# Editing a nanobody against an ADP-ribose binding module

The surface this nanobody covers, on an ADP-ribose binding module from Eubacteriales, consists of two helices, a strand and adjoining loops. It mixes hydrophobic side chains with acidic ones and exposed backbone groups.

Target sequence: MGPIWRGGDNNEDELLASCYRSSLQLAVDNGLKTIAFPSISTGAYKFPIKRAAKIAIKEIYDFLCQNDSLTQVIMVCFDEMTQKAYEEALE

Starting nanobody: DVQLQESGGGLVQAGGSLRLSCAASGSLSGFLTVGWWRQAPGKEREFVARIILRSYIRLADSVKGRFTISIDSAENTLALQMNRLKPEDTAVYYCFAMFFGSYWGQGTQVTVSS

Numbering is sequential along each chain, not by an antibody scheme. All structures and outcomes here are computed, and none has been confirmed by experiment.

Initially, the binder's CDR3 loop lays Met98 along the target strand and sets Phe99 and Phe100 against target Tyr86 and Leu90. CDR2 covers target Tyr61 through Leu70, while Leu32 of CDR1 meets target Ile60 and Leu90. Each round edits the binder, working from the best design so far.

## Round 1: arginine 50 to lysine, arginine 58 to asparagine, phenylalanine 100 to leucine

Predicted affinity falls sharply. Both original arginines hydrogen-bond to target backbone and form salt bridges with target Asp68, while Phe100 lies against the target's last helix. The variant cannot be placed reliably, so the responsible edit is unknown.

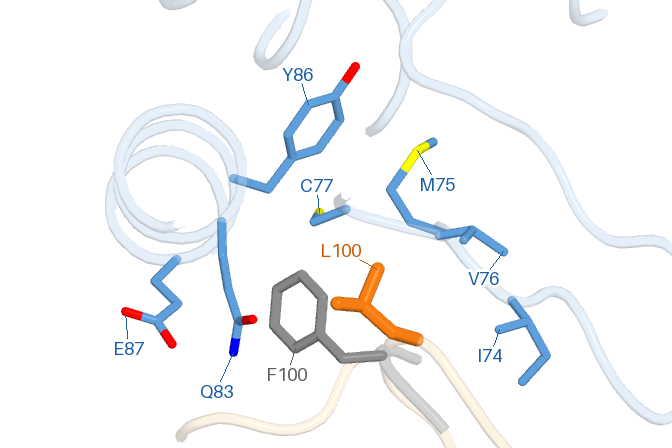
Phenylalanine 100 (gray) to leucine (orange), overlaid on the earlier pose, with target Gln83, Tyr86 and Glu87 in blue. Here and below, any dashes link polar atoms that lie close in one sampled model; some don't hold up in repeat predictions, and the text doesn't count them.

## Round 2: methionine 98 to leucine, glycine 101 to phenylalanine

This pair scores far below the starting design. Binder Met98 follows target Gln72 through Ile74, and Gly101 only grazes the latter. Branching or added bulk might fit poorly along this strand, but no dependable pose shows it.

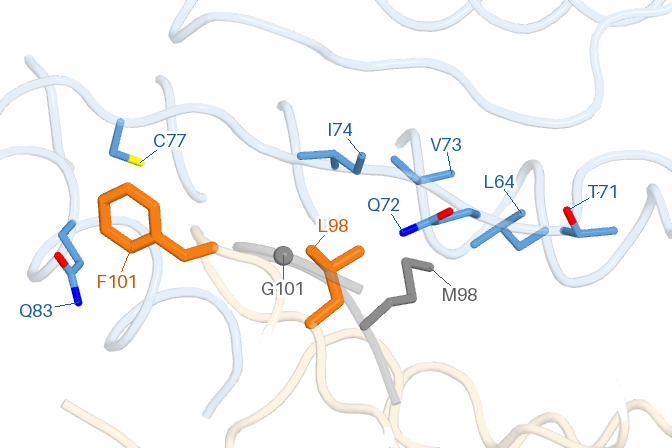
Methionine 98 to leucine and glycine 101 to phenylalanine, beside target Gln72, Val73 and Ile74.

## Round 3: glycine 30 to tyrosine, arginine 50 to valine

These edits are expected to hurt badly. Valine cannot reproduce the arginine's bonds to the loop around target Asp68, and tyrosine adds a ring near target Leu90. With placement uncertain, neither change can be singled out.

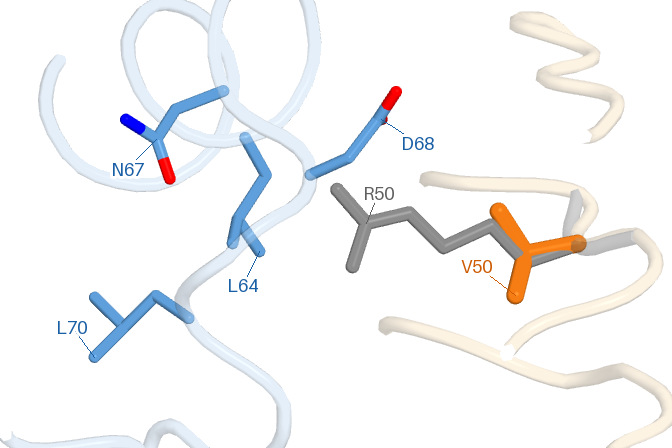
Arginine 50 to valine, overlaid on the earlier pose near target Asn67, Asp68 and Leu70.

## Round 4: glycine 30 to threonine, leucine 32 to glutamate, glycine 101 to serine

Binding is predicted to weaken greatly, and no clear pose emerges. Binder Leu32 rests on target Ile60 and Leu90. Burying a charge against such hydrophobic residues is plausibly costly, though the glycine replacements may also contribute.

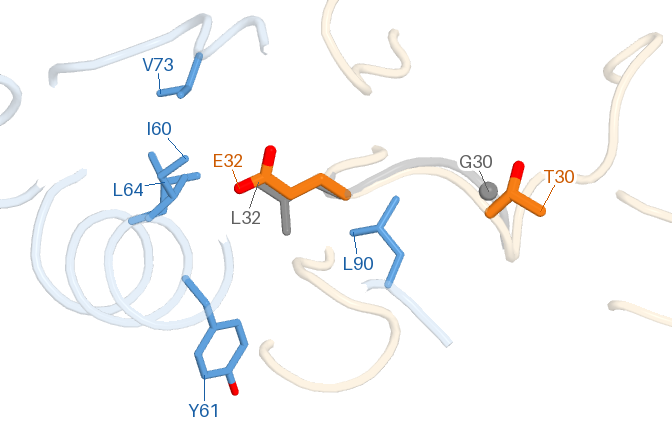
Leucine 32 to glutamate and glycine 30 to threonine, overlaid on the earlier pose near target Ile60 and Leu90.

## Round 5: glycine 30 to arginine, serine 55 to glutamate, tyrosine 56 to histidine

Predicted affinity rises, and all three edits carry forward. Binder Arg30 gains a salt bridge to target Glu87, and Glu55 a hydrogen bond to target Tyr61. His56 preserves the tyrosine's packing on target Tyr61 and Cys65 and its bond to the Cys65 backbone. The gain may come from adding polar partners where contact was marginal.

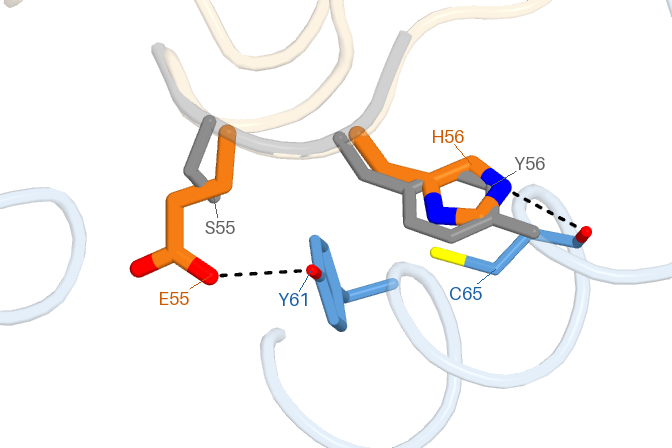
Tyrosine 56 to histidine and serine 55 to glutamate, beside target Tyr61 and Cys65.

## Round 6: phenylalanine 31 to leucine, phenylalanine 99 to tryptophan, phenylalanine 100 to tryptophan

The variant scores far below the best design so far. Binder Phe31 is peripheral, but Phe99 nestles among target Ile57, Ile60, Met75, Tyr86 and Leu90, with Phe100 alongside. Two larger rings may overfill this region, although their placement is unresolved.

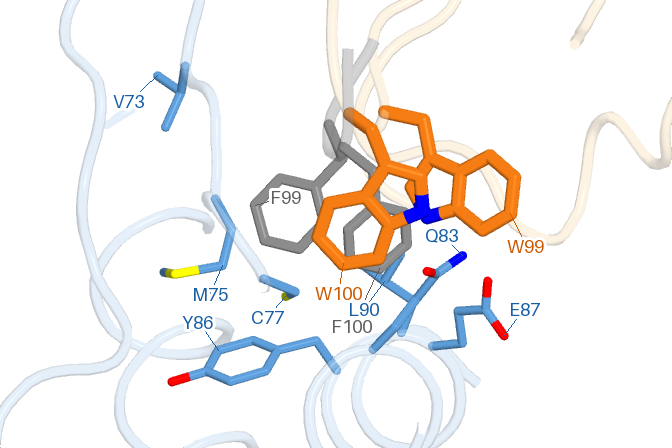
Phenylalanines 99 and 100 to tryptophan, near target Met75, Tyr86 and Leu90.

## Round 7: serine 29 to threonine, phenylalanine 96 to tyrosine, phenylalanine 100 to leucine

Predicted affinity holds about level, and the edits are not kept. Binder Leu100 retains target Tyr86, Glu87 and Leu90, trading Cys77 and Gln83 for Met75. Tyr96 gives up packing on target Gln72, while Thr29 stays peripheral. Leucine seems tolerable at 100, which points toward the arginine edits as round 1's problem.

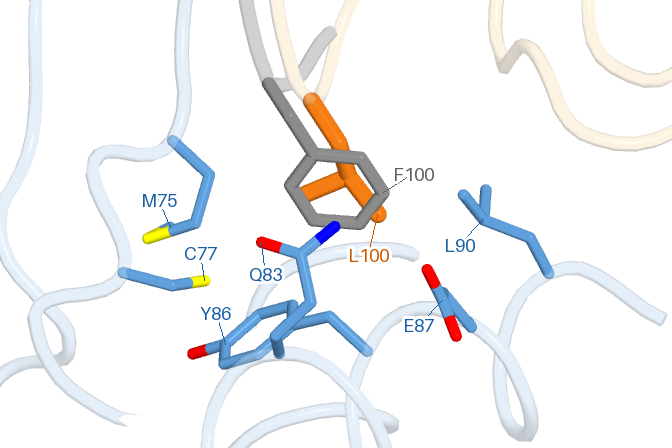
Phenylalanine 100 to leucine, among target Met75, Tyr86, Glu87 and Leu90.

## Round 8: leucine 53 to phenylalanine, arginine 54 to serine, phenylalanine 99 to tyrosine

A large loss of affinity is predicted, with no trustworthy pose. Beforehand, binder Leu53 touches target Tyr61 and Leu90, and Arg54 bonds to the latter's backbone. One possible cost is the Tyr99 hydroxyl, brought into a largely hydrophobic pocket.

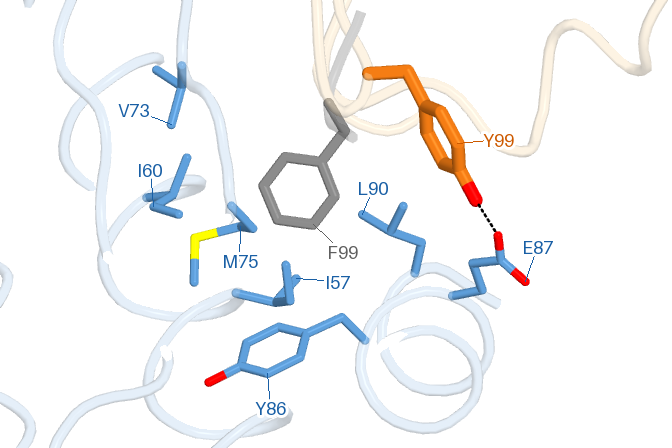
Phenylalanine 99 to tyrosine, with target Ile57, Ile60 and Met75.

## Round 9: arginine 54 to tyrosine, phenylalanine 99 to isoleucine

Together these are predicted to weaken binding severely. The arginine that bonds to target Leu90 is gone, and branched isoleucine may fill the pocket less well than a flat ring. The modelled complex is too uncertain to tell.

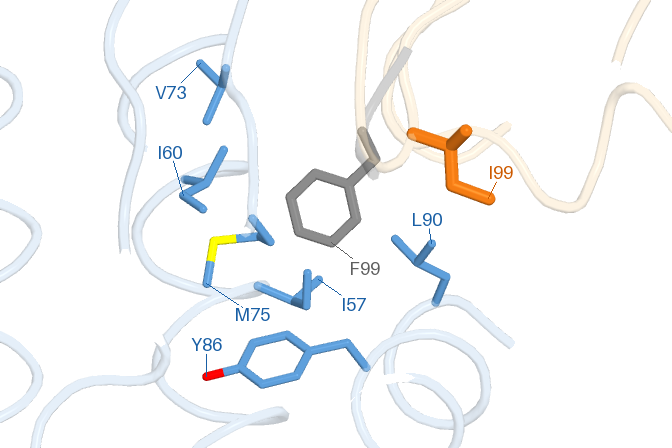
Phenylalanine 99 to isoleucine, with target Met75, Tyr86 and Leu90.

## Round 10: isoleucine 52 to methionine, glutamate 55 to phenylalanine, phenylalanine 100 to lysine

Predicted affinity falls steeply. The edits alter a side chain resting on target Tyr61, Leu64 and Cys65, remove a hydrogen bond to that tyrosine, and swap a ring for a charge beside target Tyr86. Any could matter, and no settled pose distinguishes them.

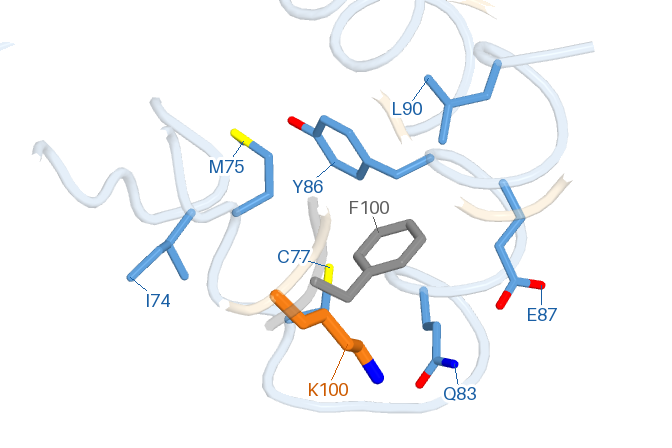
Phenylalanine 100 to lysine, near target Cys77, Tyr86 and Glu87.

## Round 11: leucine 32 to isoleucine, glycine 101 to lysine

Expected binding is essentially unchanged, so neither edit stays. Binder Ile32 covers target Ile60 and Leu90 as leucine does, consistent with their similar chemistry. Lys101, like glycine, only brushes target Ile74.

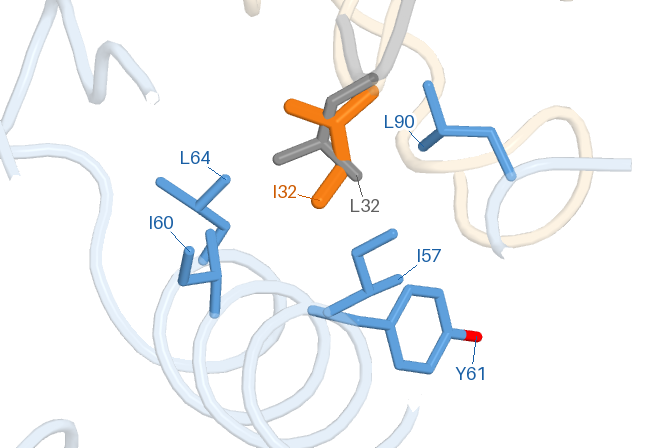
Leucine 32 to isoleucine, beside target Ile60 and Leu90.

## Round 12: leucine 53 to glycine, arginine 58 to phenylalanine, phenylalanine 99 to methionine

This combination scores far below the best design so far. Binder Met99 keeps the backbone hydrogen bond to target Met75 but loses target Ile60, Tyr86 and Leu90. Gly53 surrenders packing on target Tyr61 and Leu90, and both salt bridges to target Asp68 disappear, although Phe58 rests against it. These widespread losses probably add up.

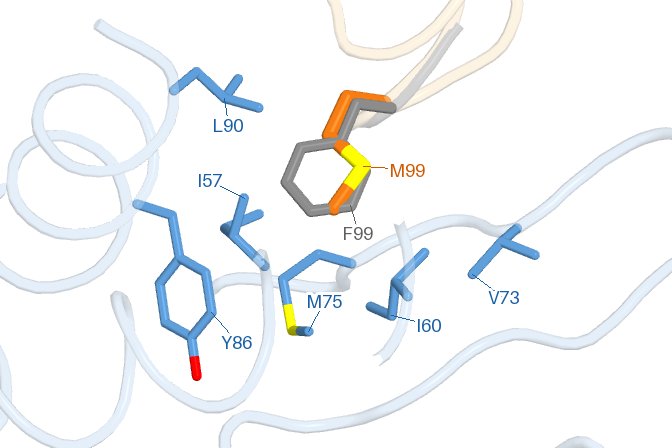
Phenylalanine 99 to methionine, with target Ile57, Met75 and Tyr86.

## Round 13: arginine 50 to aspartate, glycine 101 to arginine

The pair is predicted to strengthen binding and carries forward. Binder Asp50 loses all the arginine's polar bonds, and Arg101 scarcely reaches target Ile74. However, binder Arg58 takes over the backbone bonds to target Asn67 and Leu70, giving up its salt bridge, and framework Phe47 gains target Thr71. This rearrangement may compensate, but packing on target Ile60 is also lost, so the contacts explain the gain only partly.

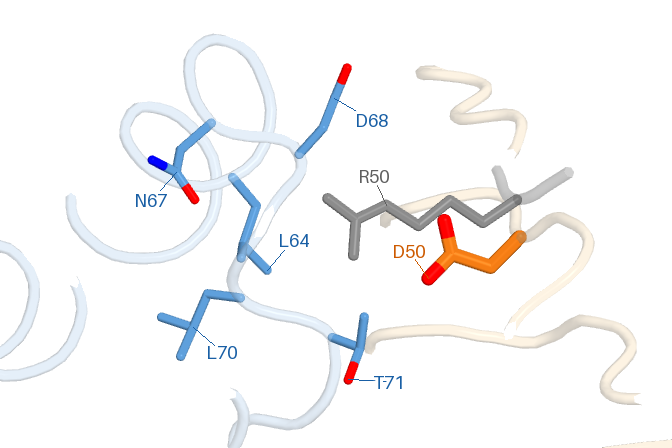
Arginine 50 to aspartate, near target Asp68, Leu70 and Thr71.

## Round 14: serine 29 to aspartate, arginine 30 to asparagine, phenylalanine 100 to tryptophan

Predicted affinity drops a long way. Binder Asn30 loses the salt bridge to target Glu87, and Asp29 makes no lasting contact. Trp100 keeps target Cys77 and Gln83 but loses Met75, Tyr86 and Glu87. A looser hold on the last helix is the likely cost.

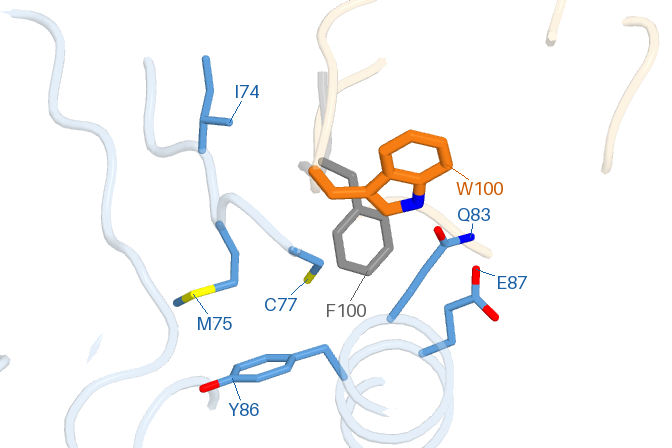
Phenylalanine 100 to tryptophan, with target Cys77, Gln83 and Tyr86.

## Round 15: arginine 54 to glycine, isoleucine 57 to threonine, phenylalanine 96 to glycine

These edits are expected to help, and all are kept. None of the new residues contacts the target consistently; the bond to target Leu90 and the ring's packing on target Gln72 vanish. Binder Leu32 shifts from target Leu90 to Ile60 and Val73, while binder Asp61 approaches the like-charged target Asp68. The contacts offer no clear explanation.

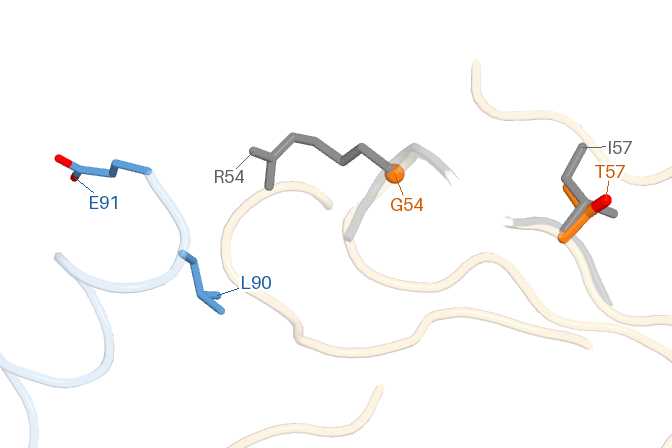
Arginine 54 to glycine and isoleucine 57 to threonine, with target Leu90 and Glu91.

## Round 16: leucine 59 to glutamate, phenylalanine 100 to tyrosine, arginine 101 to tyrosine

Binding is predicted to weaken. Binder Tyr100 adds hydrogen bonds to target Glu87 and the Gln83 backbone but loses packing on target Met75 and Tyr86, perhaps a poor exchange. Positions 59 and 101 remain marginal contacts, though their altered charges could matter.

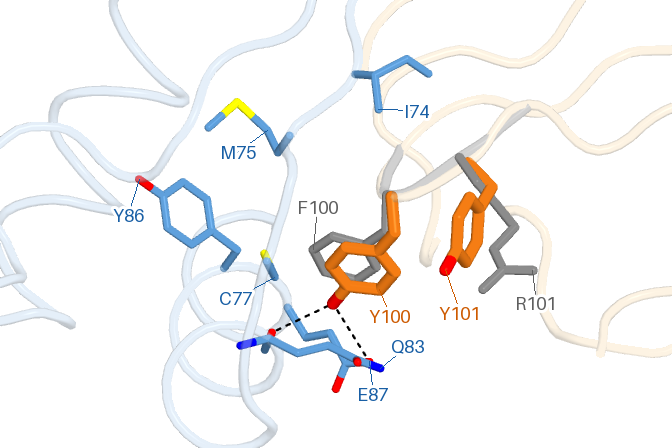
Phenylalanine 100 and arginine 101 to tyrosine, near target Ile74, Gln83 and Glu87.

## Round 17: aspartate 50 to valine, arginine 58 to glutamate, leucine 59 to phenylalanine

The result scores far below the best design so far and lacks a reliable pose. Of the replaced residues, only Arg58 makes substantial contact. Glutamate cannot donate its hydrogen bonds to target Asn67 and Leu70 and may repel target Asp68, though this edit is not tested alone.

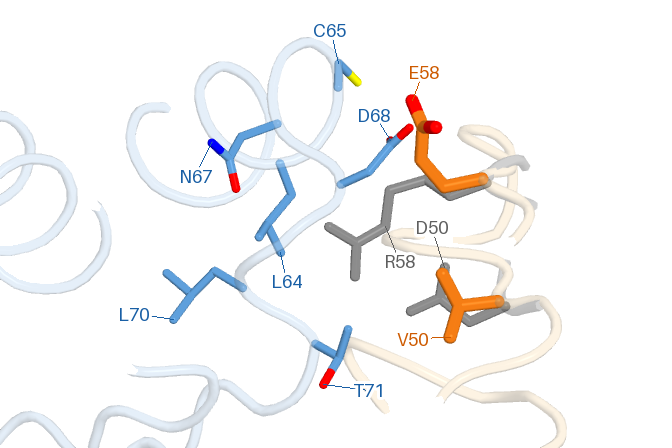
Arginine 58 to glutamate and aspartate 50 to valine, overlaid on the earlier pose near target Asn67, Asp68 and Leu70.

## Round 18: phenylalanine 31 to tyrosine, isoleucine 52 to valine, serine 102 to arginine

Predicted affinity stays about the same, and the edits are set aside. Binder Val52 still meets target Tyr61 and Leu64, Arg102 preserves the hydrogen bond to target Gln72, and Tyr31 remains peripheral. Each replacement appears to do its predecessor's job.

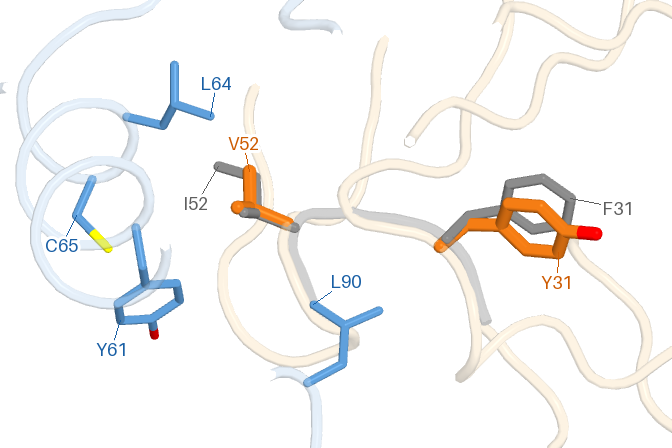
Isoleucine 52 to valine and phenylalanine 31 to tyrosine, with target Tyr61, Leu64 and Leu90.

## The final design

The best design overall combines the edits of rounds 5, 13 and 15. Its interface is confidently modelled, and its predicted affinity is far above the starting nanobody's.

Final sequence: DVQLQESGGGLVQAGGSLRLSCAASGSLSRFLTVGWWRQAPGKEREFVADIILGEHTRLADSVKGRFTISIDSAENTLALQMNRLKPEDTAVYYCGAMFFRSYWGQGTQVTVSS

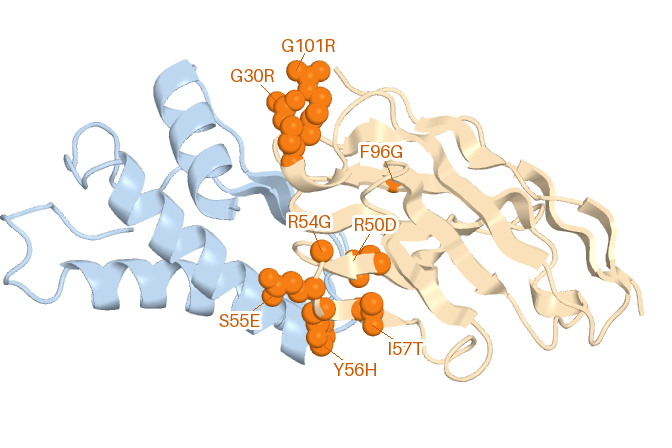
The final complex, with the target pale blue, the binder pale orange and changed side chains as orange spheres.

## What this target wants

The predictions favor a hydrophobic center: binder Phe99 in the pocket formed by target Ile57, Met75, Tyr86 and Leu90, Phe100 beside it, and Met98 along the strand. Leucine appears acceptable at 100. Aliphatic side chains at binder 32, 52 and 53 extend the packing, with isoleucine tolerated at 32 and valine at 52.

Around this center, the favored design pairs binder Arg30 with target Glu87, Glu55 with target Tyr61, His56 with target Cys65, Lys64 with target Asp68, and Ser102 with target Gln72. An arginine donates hydrogen bonds to the target's Asn67 and Leu70 backbone, a role binder Arg58 fills when position 50 is aspartate.

The predictions disfavor variants that replace Phe99, put tryptophan, tyrosine or lysine at 100, place glutamate at 32, or remove Arg58. Because every edit comes with others, these preferences remain inferences.